How can an antibody grip a surface where acidic, basic and greasy side chains lie side by side? Covering a nonpolar patch is favorable, but stripping water from the neighboring charges has a price. That is the problem posed by our target, a winged helix-turn-helix domain-containing protein from Enterococcus faecium. Every structure and binding effect here comes from computation, not measurement.

Target sequence: MQGLVSKKQSGRPSRLTDEQEAELVQIVAYHTPEEVGFKSRANWTLAIVCDLILREWSYGYTQKGVADLLHRLGLS

Starting antibody Fv: VH: EVQLVESGGGLVQPGRSLKLSCLASGSTFSNFDMKWIRQAPGKGLEWVASIREITGSIYYADTVKGRFTISRDNARNTLYLQMTSLRSEDTALYYCAARDYSSPTSEFAFWGPGTVVTVSS VL: EIVLTQSPTTMAASPGEKVTLNCLASSSVNRITWYQQKSGASPKLWIYGTSNLASGVPNRFSGSGSGTSYSLAISSMEAEDVATYYCLHYDSSGRWTFGAGTKLELK

Predicted complex (target, then binder):
């Protein structure tokens, strides 16, 4: 299988810092996905935000984790 | 085609100031996140400062915080590094590097040839 | 604070040999980027996101790893591969950490 240790992804950070959360808010609130490199995407989805977080800060969130994060940050 | 060219390096005494420039060629400079990276003679790469146009955020390495200021002028397609209170350990080749955050790759693939700063009495 | 330890510091390989360069992180990270720097030249983005080859990078190169252990491999050494290779991690708001580099030479 794709490596014995690849499941569970132990050691992966589960939360952005306060500064990183503020940057996330700036990106999602003021840009479309296409404007920040997600070609032909006009609207943010949970999947796209997951990809953004991995690209920008190297954290692996689940879509549920992103939903909880965005709710906490007031972005629904 | 993106090209970056640094300038403003030179020989200065400890405690003095120097301002580096990095001129970018390209119509999308406003989409560039920019960094300064330096390399001391015979040594490896060291990150110095970042200016993230995507969010407006600015970050500094601890070794330069309080002494160096990164800034940009989008009208002139130029990135700056104002260096003050220079020390001998600041002697290095200074690179500017950029990424186009609107690109699908969105990685720091654009680098200039660097400008040499020598801090010596 | 993440420290990246590259090994070996210097390596020599004959044409056709397989080469493996290692990057060990002081604690678990999610991805590593690699830069190639030839003598007298600027660094070039070589591998990003642990395993993605940058534009123009020959298919003989590969990147792999997870957790604390990452590597760059060359399936068959060529003279043009002579360079210093740096691994890179970033995990806090714009902070970058480079390894000290591995200098790859032709034997």
């Amino acid at each position: 299988m794709q490596g014995l240790v690849s499941k569970k992804q132990s050691g992966r950070p589960s939360r952005l810092t306060d500064e990183q959360e503020a940057e996330l808010v700036q990106i999602v609130a003021y840009h479309t996905p296409e404007e920040v490199g997600f070609k032909s995407r006009a609207n943010w989805t949970l999947a796209i935000v997951c990809d953004l977080i991995l690209r920008e800060w190297s954290y692996g969130y689940t879509q549920k984790g992103v939903a909880d994060l965005l709710h906490r940050l007031g972005l629904s | 085609e993106v090209q970056l060219v640094e300038s403003g390096g030179g020989l200065v005494q400890p405690g003095r100031s120097l301002k580096l420039s990095c001129l970018a060629s390209g119509s999308t400079f406003s989409n560039f996140d920019m960094k300064w990276i330096r390399q001391a003679p015979g040594k490896g790469l060291e990150w110095v400062a970042s200016i993230r146009e995507i969010t407006g955020s600015i970050y500094y390495a601890d070794t330069v915080k309080g002494r160096f200021t990164i800034s940009r002028d989008n009208a002139r397609n130029t990135l700056y590094l104002q260096m003050t209170s220079l020390r001998s350990e600041d002697t290095a080749l200074y690179y500017c590097a950029a990424r186009d955050y609107s690109s699908p790759t969105s990685e720091f693939a654009f680098w200039g040839p660097g400008t040499v700063v020598t801090v010596s009495s | 604070e993440i420290v990246l330890t590259q090994s070996p510091t210097t390596m020599a390989a004959s044409p056709g040999e397989k080469v493996t360069l290692n990057c060990l992180a002081s604690s678990s990270v999610n991805r590593i980027t690699w830069y190639q720097q030839k003598s007298g030249a600027s660094p070039k983005l070589w591998i990003y996101g642990t395993s993605n080859l940058a534009s123009g990078v020959p298919n003989r190169f590969s990147g792999s790893g997870s957790g604390t252990s990452y590597s760059l491999a060359i399936s068959s050494m060529e003279a043009e591969d002579v360079a210093t290779y740096y691994c890179l991690h970033y995990d806090s708001s714009g902070r970058w950490t480079f390894g000290a580099g591995t200098k790859l030479e032709l034997k």

Numbering runs sequentially along each chain. Antibody residues are marked heavy or light; unmarked residues are the target's. At the start, CDR-H2 surrounds Glu23, CDR-H3 reaches Val36, Arg55 and Glu56, and CDR-L1 meets Ser58. Each trial edits the best design so far, the incumbent.

Heavy Arg52 forms salt bridges with Glu23 and Glu56, heavy Ser57 hydrogen-bonds to Glu23, and heavy Arg99 pairs with Glu56, close to the like-charged Arg55. Would heavy Arg52His, Ser57Tyr and Arg99Leu be considered affinity-maturing?

Prediction: No, they erode affinity severely. No reliable pose emerges, plausibly because both arginines that complemented the glutamates are gone.

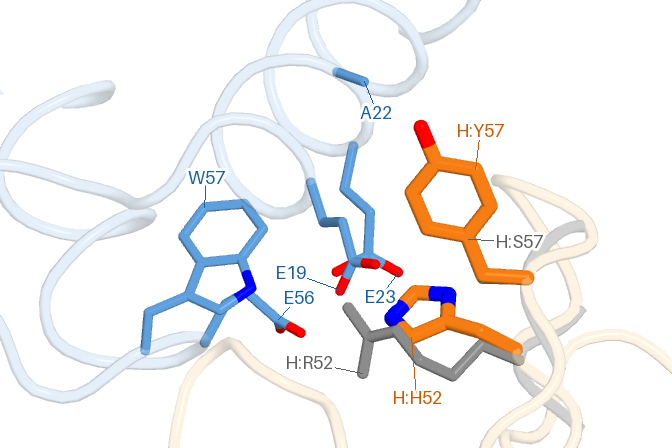
Heavy Arg52His and Ser57Tyr near target Glu23 and Glu56, with old side chains gray, new ones orange and target residues blue. Throughout, dashed lines are the polar contacts of just the one model drawn; the description keeps to bonds found in a majority of the models.

Heavy Ser102 and Pro104 graze the region around Gly37, while light Ser92 brushes Gln20. Is a variant with heavy Ser102Thr, heavy Pro104Tyr and light Ser92Thr likely to gain or lose affinity?

Prediction: Likely neither; affinity probably holds. The tyrosine lies against Gly37 and Phe38, but the threonines add little, and heavy Ile54 trades Ile27 for His31. The incumbent stays.

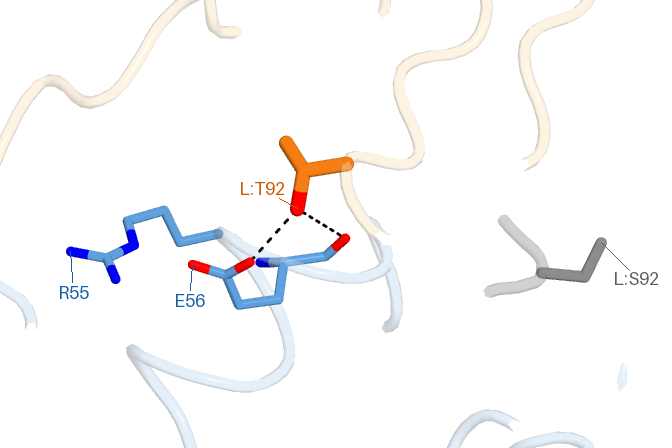
Light Ser92Thr, shown with target Arg55 and Glu56.

Heavy Thr55 hydrogen-bonds to Glu23 and touches Ile27, heavy Tyr101 rests on Val36, and light Ser93 skims Gln20. Do heavy Thr55Asn, heavy Tyr101Asn and light Ser93Thr improve binding?

Prediction: No, they make it much worse. The complex is too uncertain to interpret, though polar asparagines would seem poor partners for Ile27 and Val36.

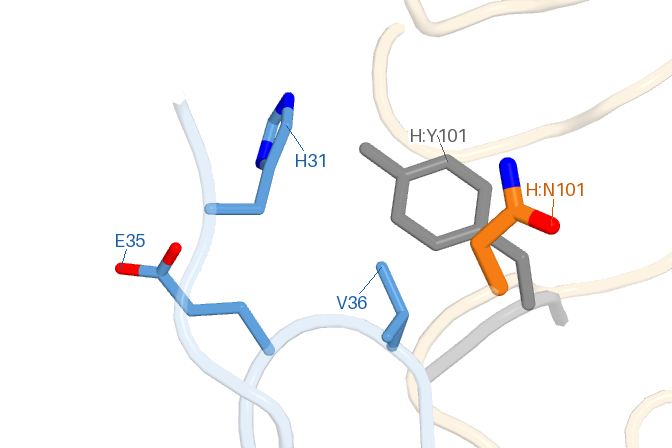
Heavy Tyr101Asn beside target His31, Glu35 and Val36.

Light Asn30 bonds to the Ser58 backbone, light Arg31 grazes Leu54, Arg55 and Ser58, and heavy Tyr101 covers Val36. Would heavy Tyr101Leu with light Asn30Thr and Arg31Tyr mature affinity?

Prediction: No, affinity erodes. Both new light residues reach Leu54 and the backbone bond survives, but the leucine scarcely meets Val36. That loss may outweigh the gains.

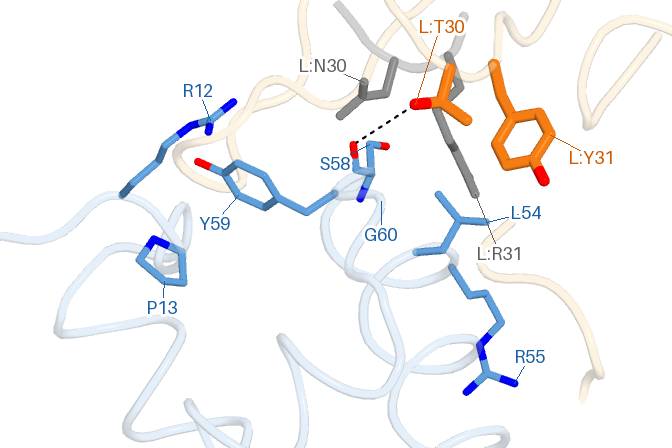
Light Asn30Thr and Arg31Tyr near target Leu54 and Ser58.

Heavy Thr55 and Tyr59 both hydrogen-bond to Glu23, and light Asn30 to Ser58. Should we expect a gain or a loss from heavy Thr55Lys, heavy Tyr59His and light Asn30Gln?

Prediction: A loss of affinity. The glutamine exchanges its bond for contact with Leu54, neither new heavy residue holds the target, and heavy Arg52 and Ser57 also lose their bonds to Glu23. These donors appear to work as a network.

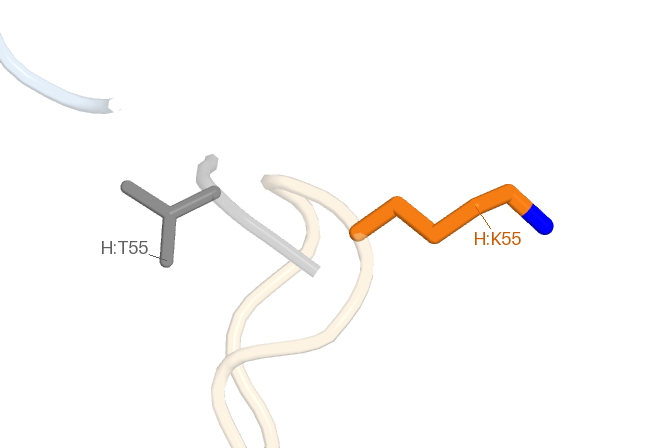
Heavy Thr55Lys, with no target residue close enough to draw.

Heavy Ile54 sits against Ile27 and Val36, heavy Arg99 pairs with Glu56, and light Arg31 lies loosely by Leu54. Do heavy Ile54Val, heavy Arg99Glu and light Arg31Ile improve binding?

Prediction: No, binding becomes far worse, with no dependable pose. A glutamate might suit Arg55, but it would probably repel Glu56, so a charge reversal must be judged against every neighbor.

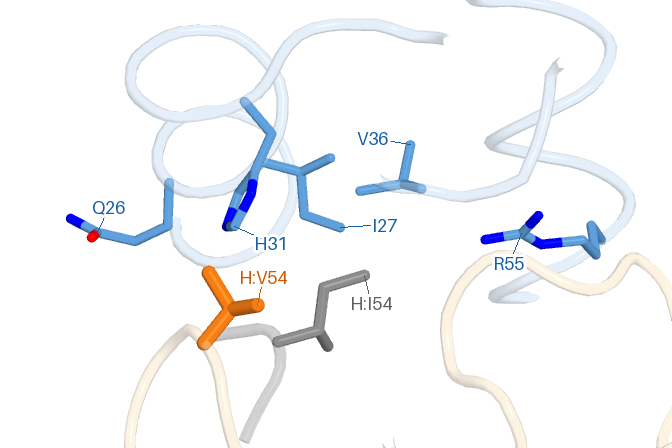
Heavy Ile54Val beside target Ile27 and Val36.

Heavy Ser102 only brushes Glu35 and its neighbors, as light Asp91 does Trp57 and light Ser93 does Gln20. Would heavy Ser102His with light Asp91Phe and Ser93Tyr count as affinity-maturing?

Prediction: No, affinity stays flat. The histidine meets Glu35, the phenylalanine reaches Arg12, Pro13 and Tyr59, and the new tyrosine engages Glu56. The contacts do not explain why nothing is gained.

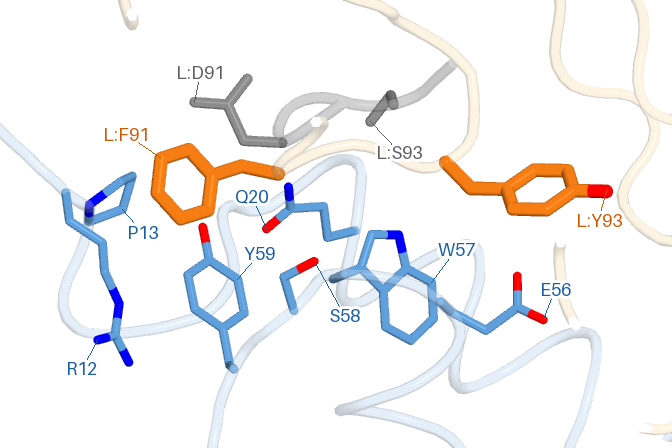
Light Asp91Phe and Ser93Tyr near target Arg12, Glu56 and Tyr59.

Heavy Thr55 and Tyr59 offer hydroxyls to Glu23, while heavy Ser106 leans on Arg55. Is affinity likely to rise or fall with heavy Thr55Asn, Tyr59Arg and Ser106Tyr?

Prediction: Likely to fall steeply. The antibody cannot be placed with confidence. Perhaps an added positive charge cannot replace well-positioned hydroxyls at Glu23.

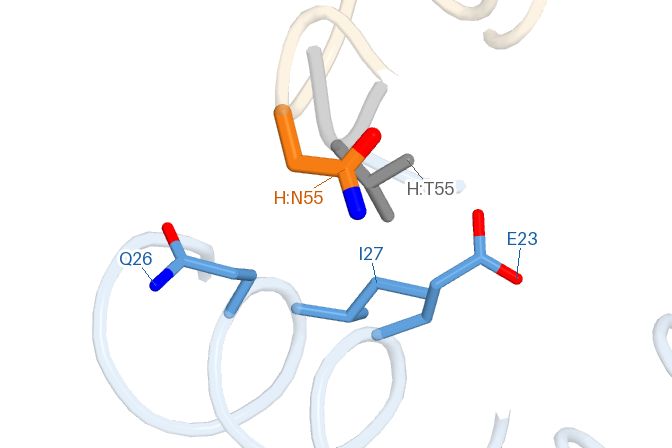
Heavy Thr55Asn near target Glu23, Gln26 and Ile27.

Heavy Ser102, light Arg31 and light Asp91 make glancing contacts around Glu35, Arg55 and Trp57, respectively. Do heavy Ser102Tyr, light Arg31Asn and light Asp91Glu improve binding?

Prediction: No, they make it worse. The tyrosine bonds to the Glu34 backbone and touches Gly37 and Lys39, while the light positions remain peripheral. These contacts leave the decline unexplained.

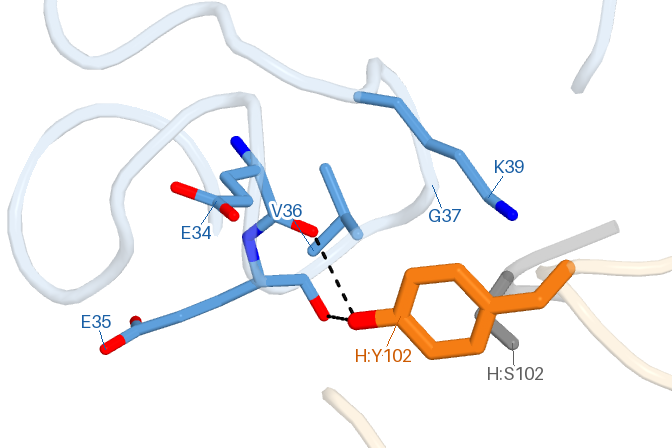
Heavy Ser102Tyr beside target Glu34, Gly37 and Lys39.

In CDR-L3, light Tyr90 hardly reaches Arg55, Glu56 and Ser58, light Asp91 skims Trp57, and light Ser93 grazes Gln20. Would light Tyr90Phe, Asp91Tyr and Ser93Arg be considered affinity-maturing?

Prediction: Yes, they mature affinity, and all three enter the incumbent. Light Phe90 bonds through its backbone to Ser58, and light Tyr91 lies against Arg12 and Tyr59. Light Arg93 forms a salt bridge with Glu56 and bonds to the Arg55 backbone. Since a ring at light 91 was earlier part of a neutral variant, the arginine may matter, although no trial isolates it.

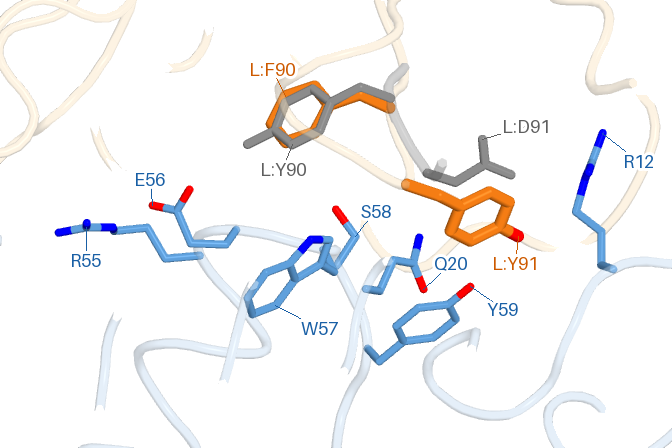
Light Asp91Tyr and Tyr90Phe near target Arg12, Ser58 and Tyr59.

Heavy Tyr101 contacts Val36, heavy Ser103 brushes Gly37 and Arg55, and light Tyr91 now meets Arg12 and Tyr59. Will heavy Tyr101Val, heavy Ser103Ala and light Tyr91Asn gain or lose affinity?

Prediction: They are likely to lose a great deal. All three replacements make only faint contact, and light Arg31 loses a bond to Ser58. Removing two rings probably leaves the interface underfilled.

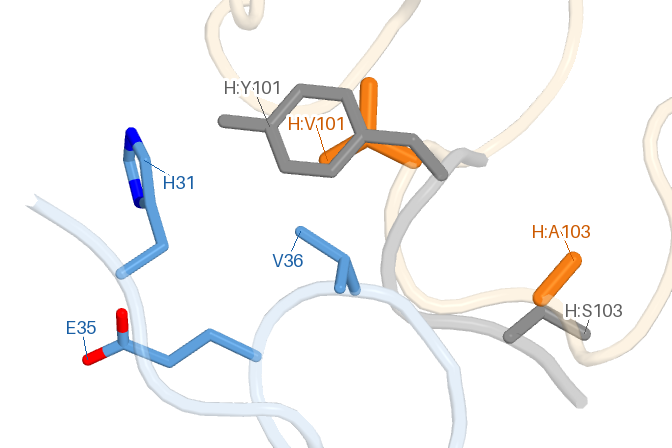
Heavy Tyr101Val and Ser103Ala near target Glu35 and Val36.

Heavy Ser57 bonds to Glu23, heavy Ser106 touches Arg55, and light Tyr91 rests on Arg12 and Tyr59. Do heavy Ser57Thr, heavy Ser106Pro and light Tyr91Asn improve binding?

Prediction: No, they weaken it. The heavy replacements keep their partners, whereas the asparagine gives up the ring's packing, making it the likeliest cause. Heavy Tyr101 and light Arg31 also lose contacts.

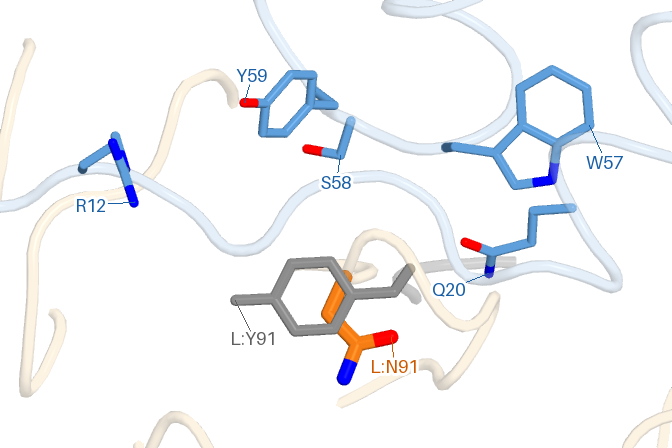
Light Tyr91Asn near target Arg12, Trp57 and Tyr59.

In the incumbent, light Asn30 bonds to Ser58, light Arg31 bonds to Ser58 and the Leu54 and Arg55 backbones, and heavy Ser106 meets Arg55. Is a gain or a loss likelier with heavy Ser106Pro, light Asn30Tyr and light Arg31Ile?

Prediction: A gain in affinity, and these edits are carried forward. Light Tyr30 spreads across Arg12, Leu54, Ser58, Tyr59 and Gly60, bonding to the Gly60 backbone. Light Ile31 meets Leu54, the proline keeps Arg55, and light Phe90 settles against Arg55 through Trp57. Broader packing seems to repay the lost hydrogen bonds and the loosening of heavy Tyr101 from Val36.

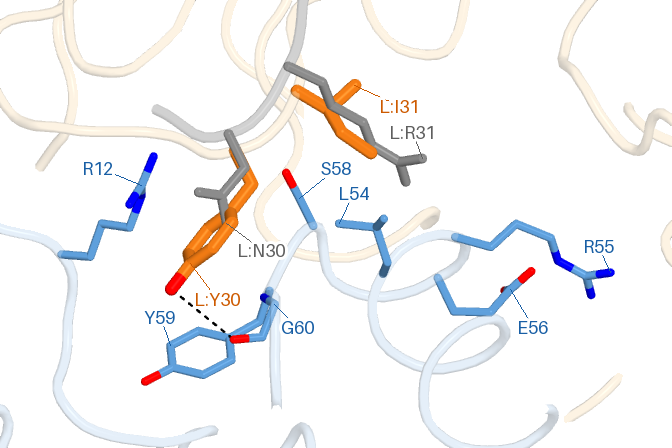
Light Asn30Tyr and Arg31Ile near target Arg12, Leu54 and Gly60.

Heavy Ser57 bonds to Glu23, light Ser92 hovers near Trp57, and light Arg93 holds the backbones of Arg55 and Glu56. Would heavy Ser57Asn with light Ser92Tyr and Arg93Gly mature affinity?

Prediction: No, they erode it. The asparagine keeps the Glu23 bond and the tyrosine finds Thr17, but glycine surrenders the arginine's contacts and may make the loop floppier.

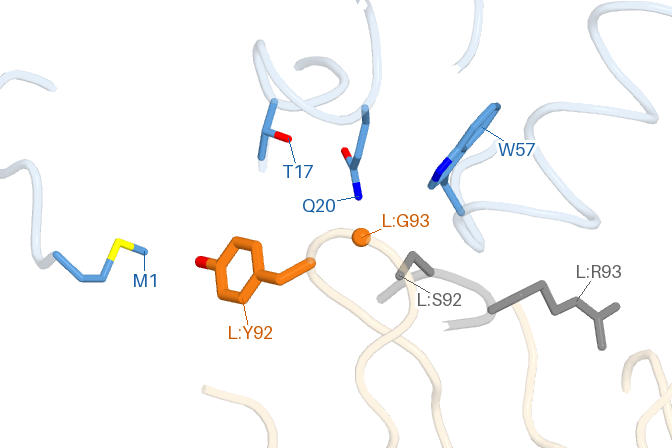
Light Ser92Tyr and Arg93Gly near target Thr17, Gln20 and Trp57.

Heavy Ile54 nestles against Ile27 and Val36, heavy Ser102 skims Glu35, and light Tyr91 now bonds through its backbone to Gln20. Are heavy Ile54Phe, heavy Ser102Pro and light Tyr91Asn likely to gain or lose affinity?

Prediction: Likely to lose heavily. The proline meets Glu35 and Val36, but the pose shifts, the phenylalanine lies on Glu23 and Gln26, and heavy Thr55 and Ser57 lose their bonds to Glu23. The bulkier ring may disturb that network.

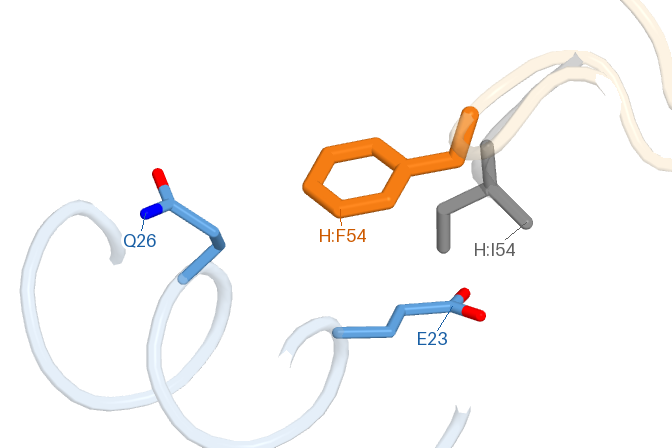
Heavy Ile54Phe beside target Glu23 and Gln26.

Heavy Ile54 and light Tyr91 start from those same contacts, while heavy Tyr101 now merely grazes Val36. Do heavy Ile54Phe, heavy Tyr101Leu and light Tyr91Asn improve binding?

Prediction: No, they make it far worse. This time the phenylalanine keeps Ile27 and Val36, yet heavy Thr55 leaves Ile27 and heavy Ser57 loses its Glu23 bond. Crowding is again plausible, though two tyrosines are also missing.

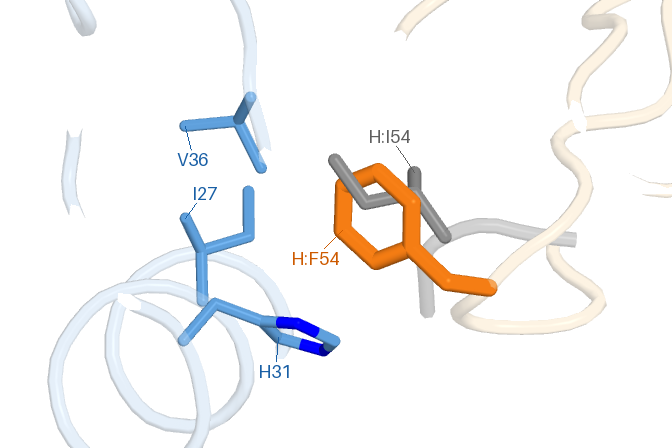
Heavy Ile54Phe beside target Ile27, His31 and Val36.

Heavy Tyr101, Ser102 and Ser103 all lie loosely around the target's Gly37. Would heavy Tyr101Ile, Ser102Phe and Ser103Arg be affinity-maturing?

Prediction: No, they erode affinity sharply. The phenylalanine meets Glu35, the isoleucine remains marginal, and the arginine finds no steady partner. Such modest contact changes do not account for so large a drop.

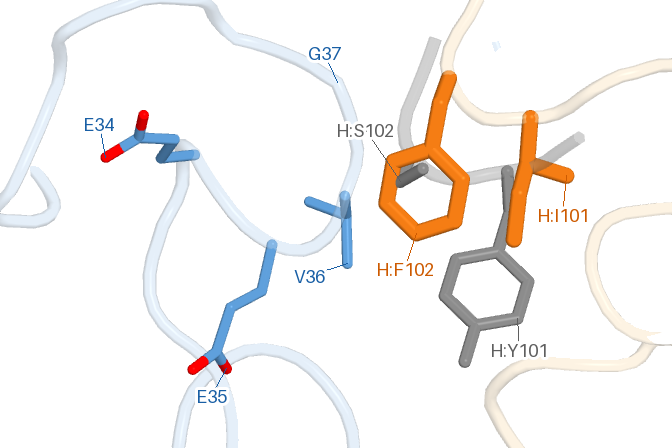
Heavy Ser102Phe and Tyr101Ile near target Glu35, Val36 and Gly37.

Heavy Ile54 touches Ile27 and Val36, heavy Thr55 bonds to Glu23, and light Phe90 lines Arg55 through Ser58. Should affinity rise or fall with heavy Ile54Phe, heavy Thr55Pro and light Phe90Trp?

Prediction: It likely falls a long way, and no trustworthy pose remains. Proline removes a hydrogen-bond donor and constrains the loop, while the larger rings may not fit.

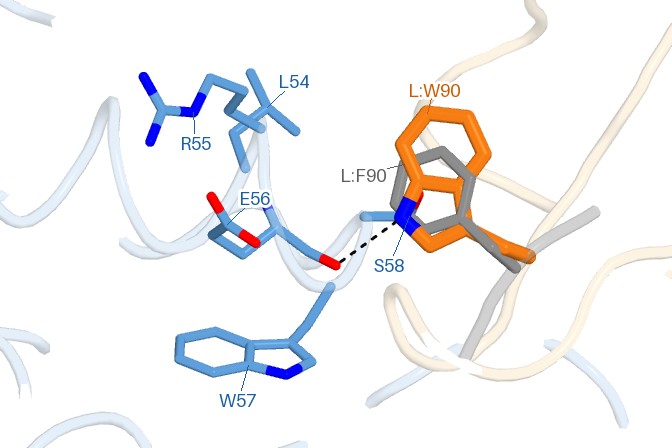
Light Phe90Trp beside target Arg55, Glu56, Trp57 and Ser58.

The best design overall carries heavy Ser106Pro and light Asn30Tyr, Arg31Ile, Tyr90Phe, Asp91Tyr and Ser93Arg. It is predicted to bind far better than the start, with moderate confidence in the modelled interface.

Final sequence: VH: EVQLVESGGGLVQPGRSLKLSCLASGSTFSNFDMKWIRQAPGKGLEWVASIREITGSIYYADTVKGRFTISRDNARNTLYLQMTSLRSEDTALYYCAARDYSSPTPEFAFWGPGTVVTVSS VL: EIVLTQSPTTMAASPGEKVTLNCLASSSVYIITWYQQKSGASPKLWIYGTSNLASGVPNRFSGSGSGTSYSLAISSMEAEDVATYYCLHFYSRGRWTFGAGTKLELK

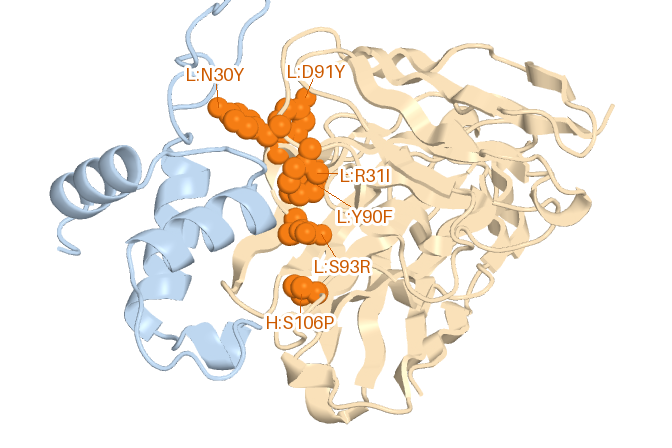
The final complex, with the target pale blue, the antibody pale orange and side chains that differ from the start as orange spheres.

So what does this target want? The predictions favor preserving the heavy chain's polar core: arginines at heavy 52 and 99 for the glutamates, and hydroxyls at heavy 55, 57 and 59 around Glu23. Beside them, they favor isoleucine at heavy 54 for Ile27 and Val36, and a compact residue at heavy 106 against Arg55.

The predicted gains center on the light chain, along the target's Leu54 to Gly60 stretch. The favored set is tyrosine at light 30 and 91, isoleucine at light 31, phenylalanine at light 90 and arginine at light 93. These arrive in groups, so individual credit remains an inference.

The predictions argue against disturbing the Glu23 network, removing the charge at heavy 99 or enlarging heavy 54. Every variant that replaces heavy Tyr101, or puts asparagine at light 91, also fares worse, and extra contacts from heavy 102 never accompany a predicted gain.